# Designing a nanobody against a GIY-YIG nuclease family protein

Our target is a GIY-YIG nuclease family protein: MAYVYILRCRDGTYYTGYTTDLERRVKEHNRGTAARYTRGRTPVELVYFEECSSRELAMQREAAIKRLNRRQKESLIRKGYPSGSR

Our starting nanobody, numbered sequentially along the chain, is: QVQLQESGGGLVQPGGSLRLSCAASGFTFSIIAMSWVRQAPGEGREWVSTIYPITGATYYADSVKGRFTIARDNVKNTLYLLMDSLKSDDTAVYYCARLAFGPSLGRYWGQGTQVTVSS

Here is the predicted structure of the unmutated complex.
């Protein structure tokens, strides 16, 4: 089981990544030990994630999400709330 | 496996207050956003509120702003909804929900707790 995810950073920007352990990775980002981009932008909040059946699918999906603009990423995030909320 | 159990519902008069609780297990509660959703008889599901665990950011439907407060306790893995100034339109089954996407959307809900506001 792998995950593709989006973090909302303190400055309102988004970071996209993949991992096999979502809890560990979010904690690493918030400790400043994960990615250079998020290190200066903590706290980060998990705002989107997808379960993928393989690491390869997660990597493909990560690449696809990274090509999205801000509005498109925000659309993905909104679809995760029950009944189309926000 | 994910388990969500709501409690604290009941019968209350208009203007009254209730506190709902949701006990969560089977996932890392401390990193995942949680929501309250309600469903009145014969109606579709209506989003009520969401809270994020790390920043503490909260969001509310317009119909409940100023009357309801969402809160979470990441140590006890518990989600709360404090409902004040209840109206008859608030009568519904209230569900807590874990943030989910894609095929998992809508899979992580509890059994619900009934809130009835009636004079």
């Amino acid at each position: 089981m792998a995950y593709v995810y989006i973090l909302r950073c303190r400055d309102g920007t988004y970071y996209t990544g993949y991992t096999t352990d979502l809890e560990r990775r979010v904690k690493e980002h918030n400790r400043g030990t994960a990615a250079r981009y998020t290190r200066g932008r903590t706290p980060v909040e998990l705002v989107y994630f997808e379960e993928c059946s393989s690491r390869e699918l997660a990597m493909q999906r990560e690449a696809a999400i990274k090509r999205l603009n801000r509005r498109q990423k925000e659309s993905l995030i909104r679809k995760g709330y029950p009944s189309g909320s926000r | 496996q994910v388990q969500l159990q709501e409690s604290g519902g009941g019968l209350v008069q208009p203007g009254g207050s209730l506190r709902l609780s949701c006990a969560a297990s089977g996932f890392t509660f401390s990193i995942i956003a949680m929501s309250w959703v309600r469903q009145a008889p014969g109606e579709g599901r209506e989003w009520v509120s969401t809270i994020y665990p790390i920043t503490g950011a909260t969001y509310y439907a317009d119909s409940v702003k100023g009357r309801f407060t969402i809160a979470r306790d990441n140590v006890k893995n518990t989600l709360y909804l404090l409902m004040d100034s209840l109206k008859s339109d608030d009568t519904a089954v209230y569900y807590c929900a874990r943030l989910a996407f894609g095929p998992s959307l809508g899979r992580y809900w509890g059994q619900g707790t009934q809130v009835t506001v009636s004079s």

Every structure and binding outcome we discuss is a computational prediction, and none comes from an experiment.

## 1. Position 28

With proline in place of Thr28, the nanobody should bind more tightly than the starting design, our first baseline. In CDR1, threonine hydrogen-bonds to the target's Glu23. Proline keeps the contact but loses the bond, and the binder's Arg98 leaves the target's Phe49. The contacts don't explain the gain, though proline may stiffen the loop. We carry it forward.

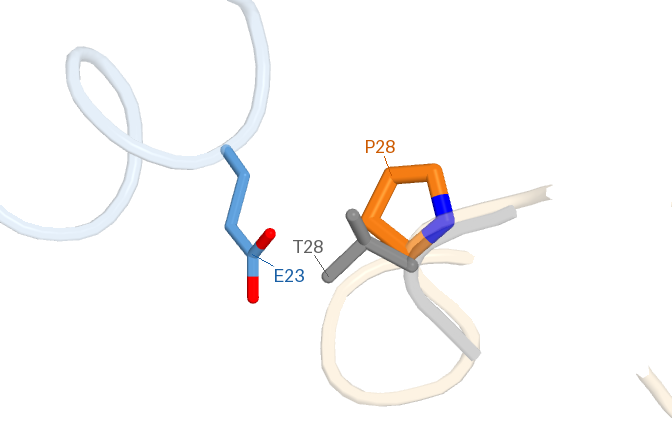
Proline in place of Thr28 beside target Glu23, with the old side chain gray, the new one orange and the target blue. The close-ups each come from a single predicted structure, whose polar contacts are dashed; the description keeps to bonds found in a majority of the models.

## 2. Position 55

Predicted engagement wanes with histidine in place of Thr55. In CDR2, threonine hydrogen-bonds to the target's Glu45 through both backbone and side chain. Histidine trades the side-chain bond for one to the backbone of target Pro43, apparently a poor exchange.

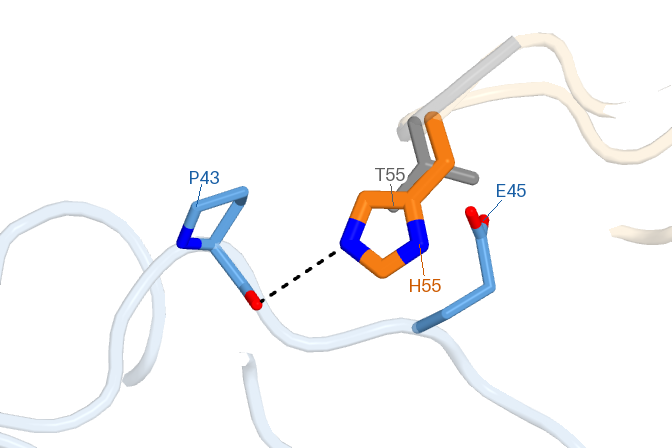
Histidine in place of Thr55, with target Pro43 and Glu45.

## 3. Position 53

Bearing arginine in place of Pro53, the nanobody is expected to bind far less strongly. Either residue only grazes the target's Glu45. Elsewhere, new contacts appear, but the binder's Leu99 loses target Phe49. Perhaps so large a side chain disturbs how CDR2 sits.

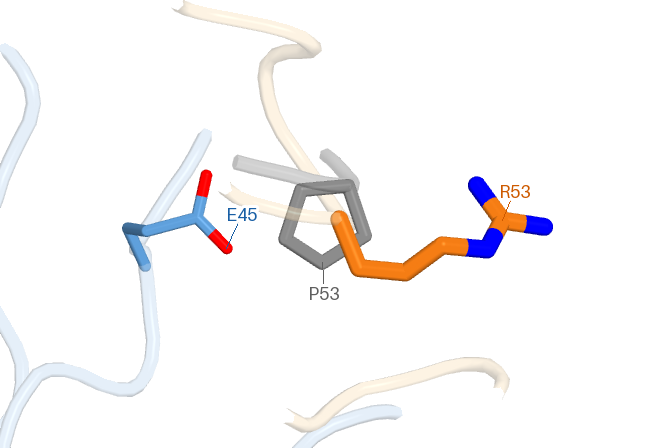
Arginine in place of Pro53, with target Glu45.

## 4. Position 55

With serine in place of Thr55, predicted binding is reduced. Serine preserves the hydrogen bonds to the target's Glu45 but no longer nestles against it, and the binder's Tyr59 loses target Arg86. Threonine's methyl group seems useful in this version of the loop.

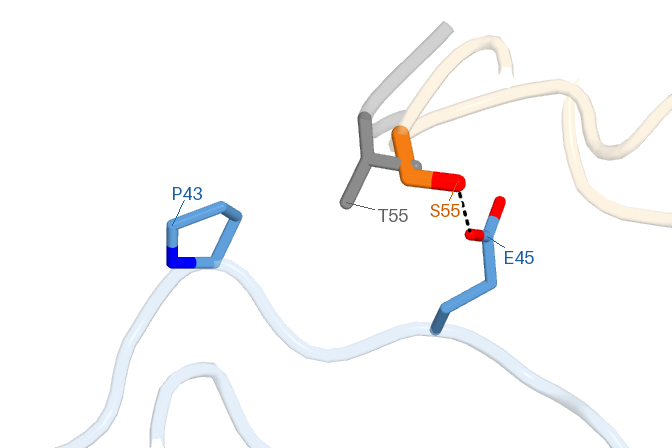
Serine in place of Thr55, with target Pro43 and Glu45.

## 5. Position 53

Glycine in place of Pro53 is predicted to be unfavorable for binding. Yet it gains a backbone hydrogen bond to the target's Glu45, and packing increases elsewhere. Glycine's flexibility may make the loop costlier to order than those contacts can repay.

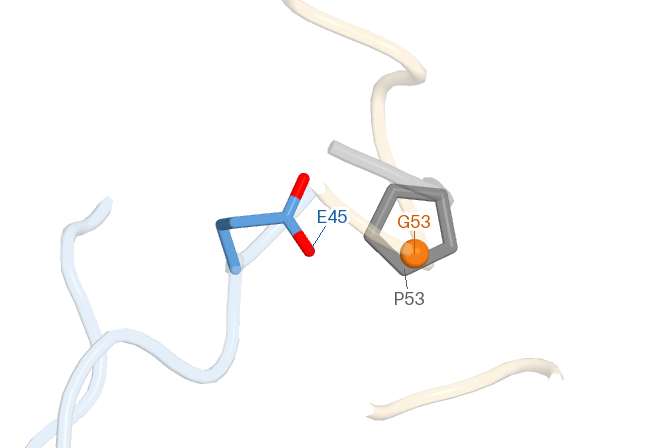
Glycine in place of Pro53, with target Glu45.

## 6. Position 59

All told, the mutant with histidine in place of Tyr59 is computed to bind about the same. The CDR2 tyrosine rests against the target's Arg86, while histidine finds no lasting partner. That contact may be dispensable, or offset as the binder's Ser35 meets target Pro82. We keep tyrosine.

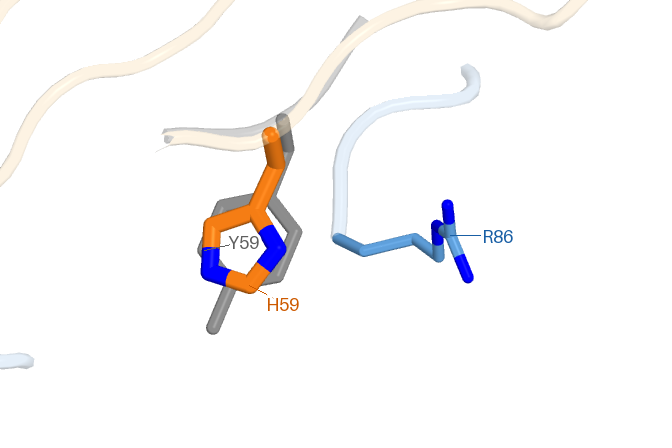
Histidine in place of Tyr59, with target Arg86.

## 7. Position 52

With aspartate in place of Tyr52, the nanobody should bind far less tightly than the baseline. This CDR2 tyrosine lies against the target's Glu45 and Tyr81, hydrogen-bonding to the latter. The mutant cannot be placed reliably, so we can only suspect that a short acid forfeits those contacts and repels target Glu45.

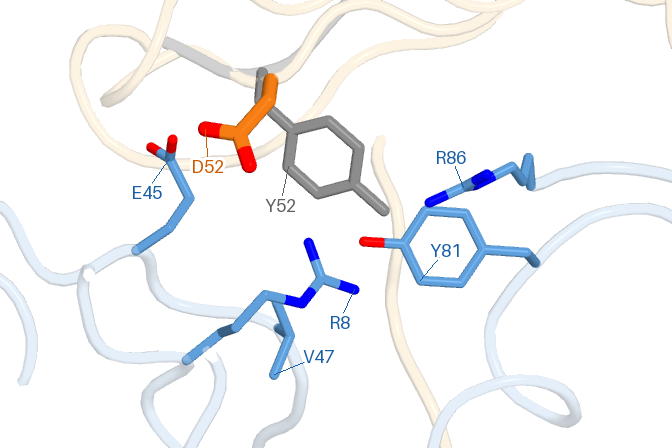
Aspartate in place of Tyr52, laid onto the earlier pose, with target Arg8, Glu45 and Tyr81.

## 8. Positions 52, 54, 56 and 107

With glutamate in place of Tyr52, threonine in place of Ile54, leucine in place of Gly56 and proline in place of Arg107, predicted engagement intensifies. The binder's Glu52 gives up target Tyr81 and forms a salt bridge with target Arg8, despite lying against the like-charged Glu45. Its extra length may offer a reach that aspartate lacks.

The binder's Thr54 keeps the backbone bond to target Glu45 and exchanges packing for another hydrogen bond. Its Leu56 and Pro107 make no lasting contact, where their predecessors only brushed the target. We cannot divide the credit, and all four enter the baseline.

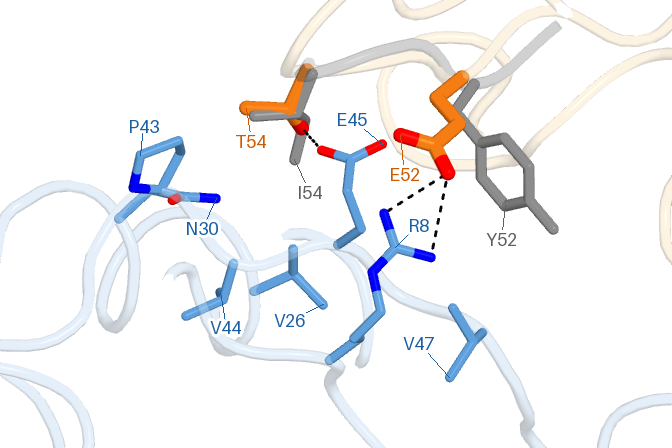
Glutamate in place of Tyr52 and threonine in place of Ile54, with target Arg8 and Glu45.

## 9. Positions 35, 99, 101 and 104

Bearing glycine in place of Ser35, glutamate in place of Leu99, isoleucine in place of Phe101 and threonine in place of Ser104, the nanobody is predicted to bind far less strongly.

In the baseline, Leu99 covers the target's Val47, Phe49, Gly80 and Tyr81. The binder's Phe101 lies around target Tyr48 and Ile77, its Ser35 touches target Pro82, and its Ser104 hydrogen-bonds to target Glu51. A charge on the leucine's largely hydrophobic patch is a plausible culprit, but we have four mutations and no trustworthy pose.

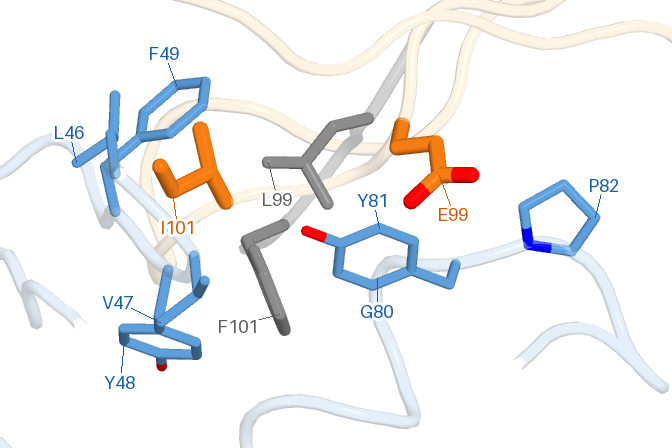
Isoleucine in place of Phe101 and glutamate in place of Leu99, laid onto the earlier pose, with target Val47, Tyr48, Phe49 and Tyr81.

## 10. Positions 30 and 55

With lysine in place of both Ser30 and Thr55, modelled binding is sharply reduced. The serine only skims the target's Glu23 and Lys27, while the threonine sits against target Pro43 and Glu45. Nearby acids evidently don't guarantee a welcome for lysine, though without a dependable structure the cause stays open.

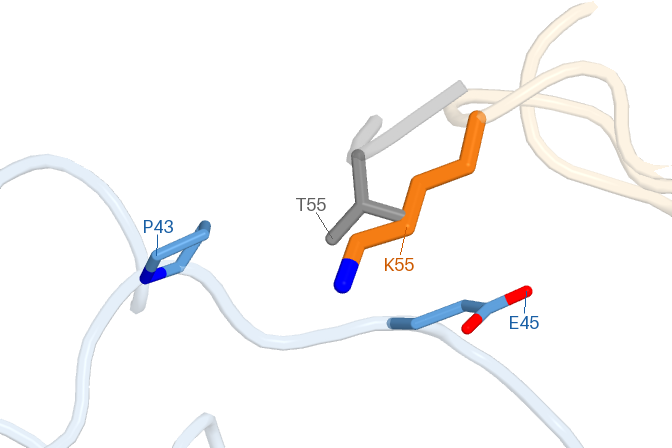
Lysine in place of Thr55, with target Pro43 and Glu45.

## 11. Positions 97 and 105

Valine in place of Ala97, together with proline in place of Leu105, is computed to be unfavorable. In CDR3, the alanine hardly reaches target Pro82, but the leucine leans on target Phe49 and Glu51. Neither replacement holds a contact, and the binder's Ser35 and Thr55 also lose packing. That thinner interface may explain the decline.

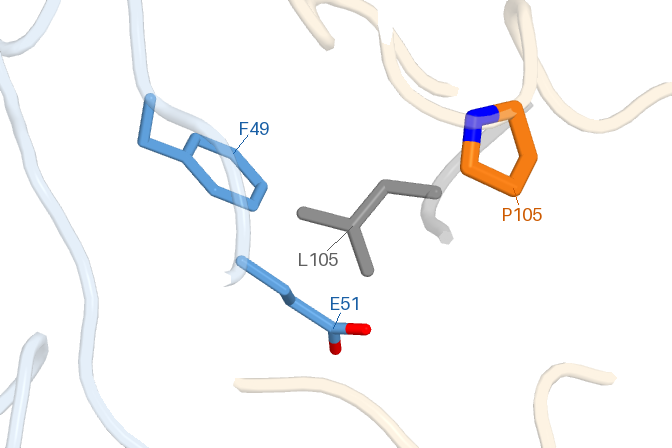
Proline in place of Leu105, with target Phe49 and Glu51.

## 12. Positions 100 and 105

Overall, the mutant with isoleucine in place of Ala100 and threonine in place of Leu105 is expected to bind more weakly. Position 100 loses its backbone hydrogen bond with the target's Gly80, and position 105 keeps target Glu51 but loses Phe49. The binder's Leu99 also leaves target Val47. Both new side chains branch near the backbone, which may distort CDR3.

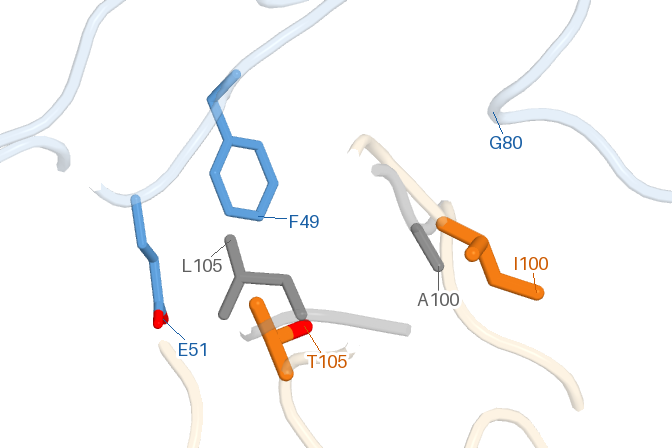
Isoleucine in place of Ala100 and threonine in place of Leu105, with target Phe49, Glu51 and Gly80.

## 13. Positions 28, 33, 99 and 101

With isoleucine in place of Pro28, methionine in place of Ala33, tyrosine in place of Leu99 and methionine in place of Phe101, the nanobody should bind far less tightly. In the baseline, the proline meets target Glu23 and the alanine meets target Tyr81, while the two CDR3 residues span the target's strand and its Gly80 region. Extra bulk could crowd target Tyr81, but no reliable pose emerges to support that idea.

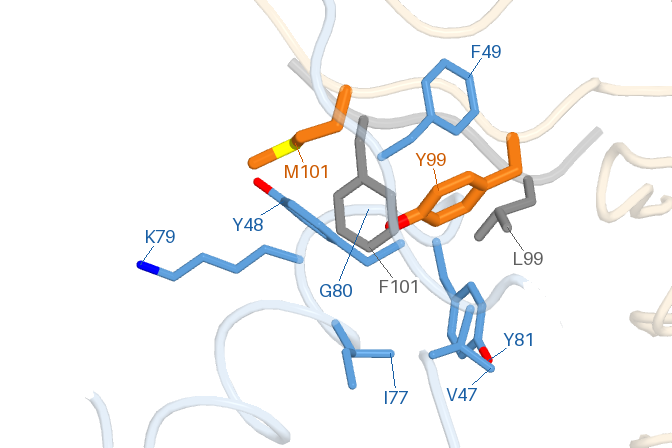
Tyrosine in place of Leu99 and methionine in place of Phe101, with target Val47, Tyr48, Phe49 and Tyr81.

## 14. Positions 28 and 52

With threonine in place of Pro28 and tyrosine in place of Glu52, predicted engagement wanes steeply. Threonine still touches target Glu23. Tyrosine recovers its hydrogen bond to target Tyr81, but the salt bridge to target Arg8 disappears, as does the backbone bond between the binder's Ala100 and target Gly80. This fits a useful salt bridge, although we have also removed a proline that helped on its own.

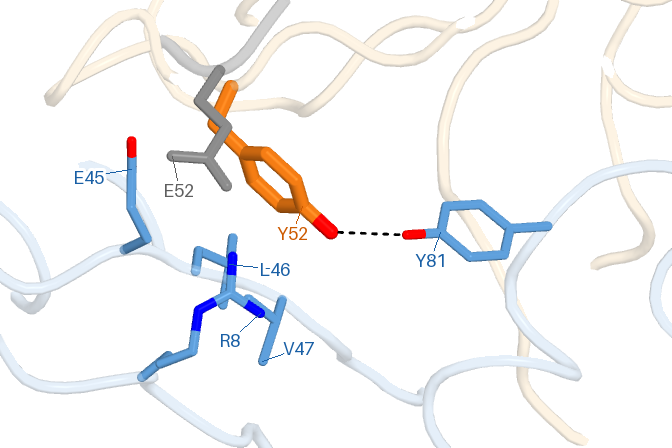
Tyrosine in place of Glu52, with target Arg8, Glu45, Val47 and Tyr81.

## 15. Position 53

Bearing alanine in place of Pro53, the nanobody is predicted to bind more strongly. Packing against the target's Glu45 gives way to a backbone hydrogen bond, while the binder's Thr54 loses its side-chain bond and its Thr55 loses packing.

Why does alanine fare differently from glycine? It may supply the backbone NH that proline lacks, without glycine's looseness or arginine's bulk. Remember, though, that the surrounding loop has changed since those mutants. Alanine joins the baseline.

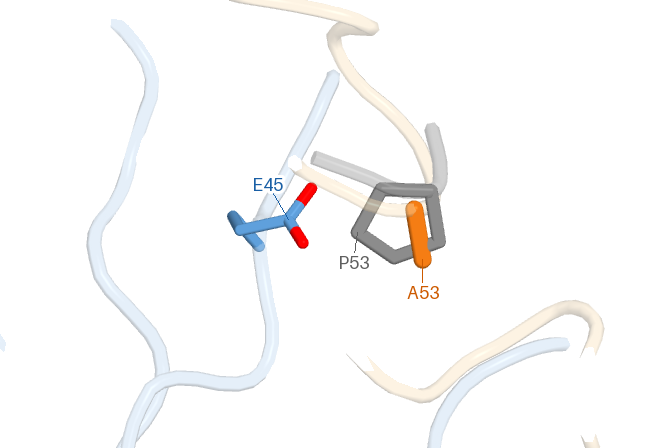
Alanine in place of Pro53, with target Glu45.

## 16. Positions 52, 54, 55 and 107

With tyrosine in place of Glu52, isoleucine in place of Thr54, serine in place of Thr55 and arginine in place of Pro107, computed binding is greatly reduced. Isoleucine adds packing and serine a hydrogen bond at the target's Glu45, while arginine, like proline, finds no steady partner. But the bridge to target Arg8 goes, and the binder's Leu99 loses target Gly80. Again we suspect the salt bridge without isolating it.

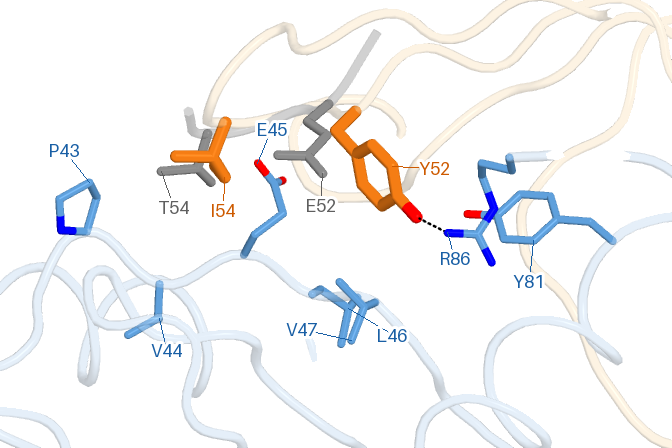
Tyrosine in place of Glu52 and isoleucine in place of Thr54, with target Glu45, Val47 and Tyr81.

## 17. Position 99

Tyrosine in place of Leu99 is modelled as unfavorable for binding. It keeps leucine's contacts with the target's Val47, Gly80 and Tyr81 and adds Pro82. Meanwhile, the binder's Val37, Trp47 and Thr50 lose target Pro82, Ser85 and Tyr81, respectively. The larger ring seems to displace its neighbors.

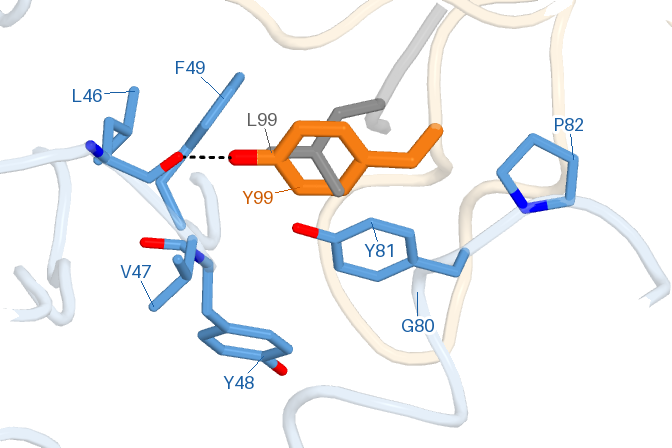
Tyrosine in place of Leu99, with target Val47, Gly80, Tyr81 and Pro82.

## 18. Positions 32 and 101

All told, the mutant with leucine in place of Ile32 and glycine in place of Phe101 is predicted to bind more strongly. Leucine keeps the contact with target Phe49, whereas glycine surrenders broad packing on the target's Tyr48, Phe49, Ile77, Lys79 and Gly80.

In return, the binder's Gly102 hydrogen-bonds to target Phe49, backbone to backbone, its Ala100 settles against target Gly80, and its Thr55 regains target Pro43. Removing the ring may let CDR3 approach the strand, but either mutation could contribute. We keep both.

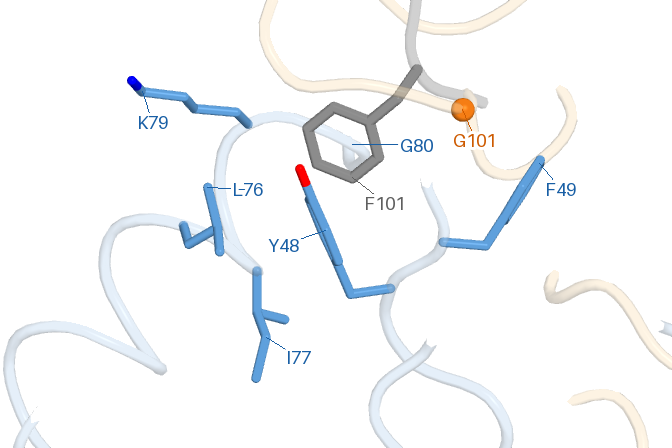
Glycine in place of Phe101, with target Tyr48, Phe49, Ile77 and Gly80.

## What this target wants

That last mutant is our best design, with a confidently modelled interface and far better predicted binding than the start. It carries Pro28, Leu32, Glu52, Ala53, Thr54, Leu56, Gly101 and Pro107.

Here is its sequence: QVQLQESGGGLVQPGGSLRLSCAASGFPFSILAMSWVRQAPGEGREWVSTIEATTLATYYADSVKGRFTIARDNVKNTLYLLMDSLKSDDTAVYYCARLAGGPSLGPYWGQGTQVTVSS

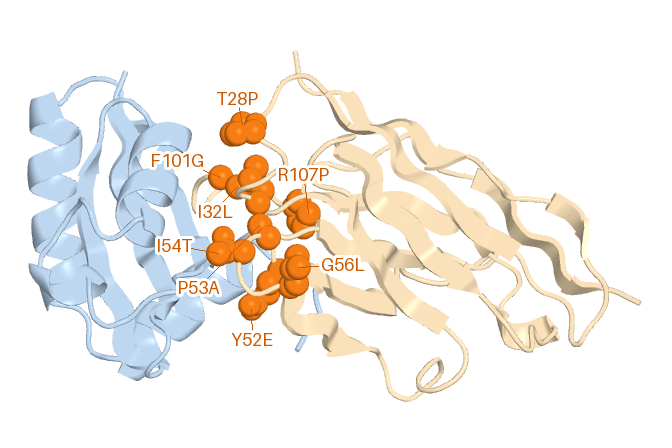
The final complex, with the target pale blue, the binder pale orange and side chains that differ from the start as orange spheres.

The predictions favor a binder whose loop backbones hydrogen-bond to the target. In CDR2, they favor alanine at 53 and threonines at 54 and 55 around target Glu45, with glutamate at 52 reaching target Arg8. In CDR3, they favor leucine at 99 on target Val47, Phe49 and Tyr81, followed by small residues at 100 to 102, where the backbone bonds to target Gly80 and Phe49. Glutamate at 52, threonine at 54 and glycine at 101 have support only in combinations.

Around this core, the favored binder puts proline at 28 and an aliphatic side chain at 31 against the target's helix, and another at 32 against target Phe49. Its hydrophobic framework residues Val37 and Trp47 meet target Pro82.

The predictions disfavor aspartate at binder position 52, arginine or glycine at 53, histidine or serine at 55, and tyrosine at 99. Less directly, they warn against a charge at 99, lysines at 30 and 55, and giving up the leucine at 105.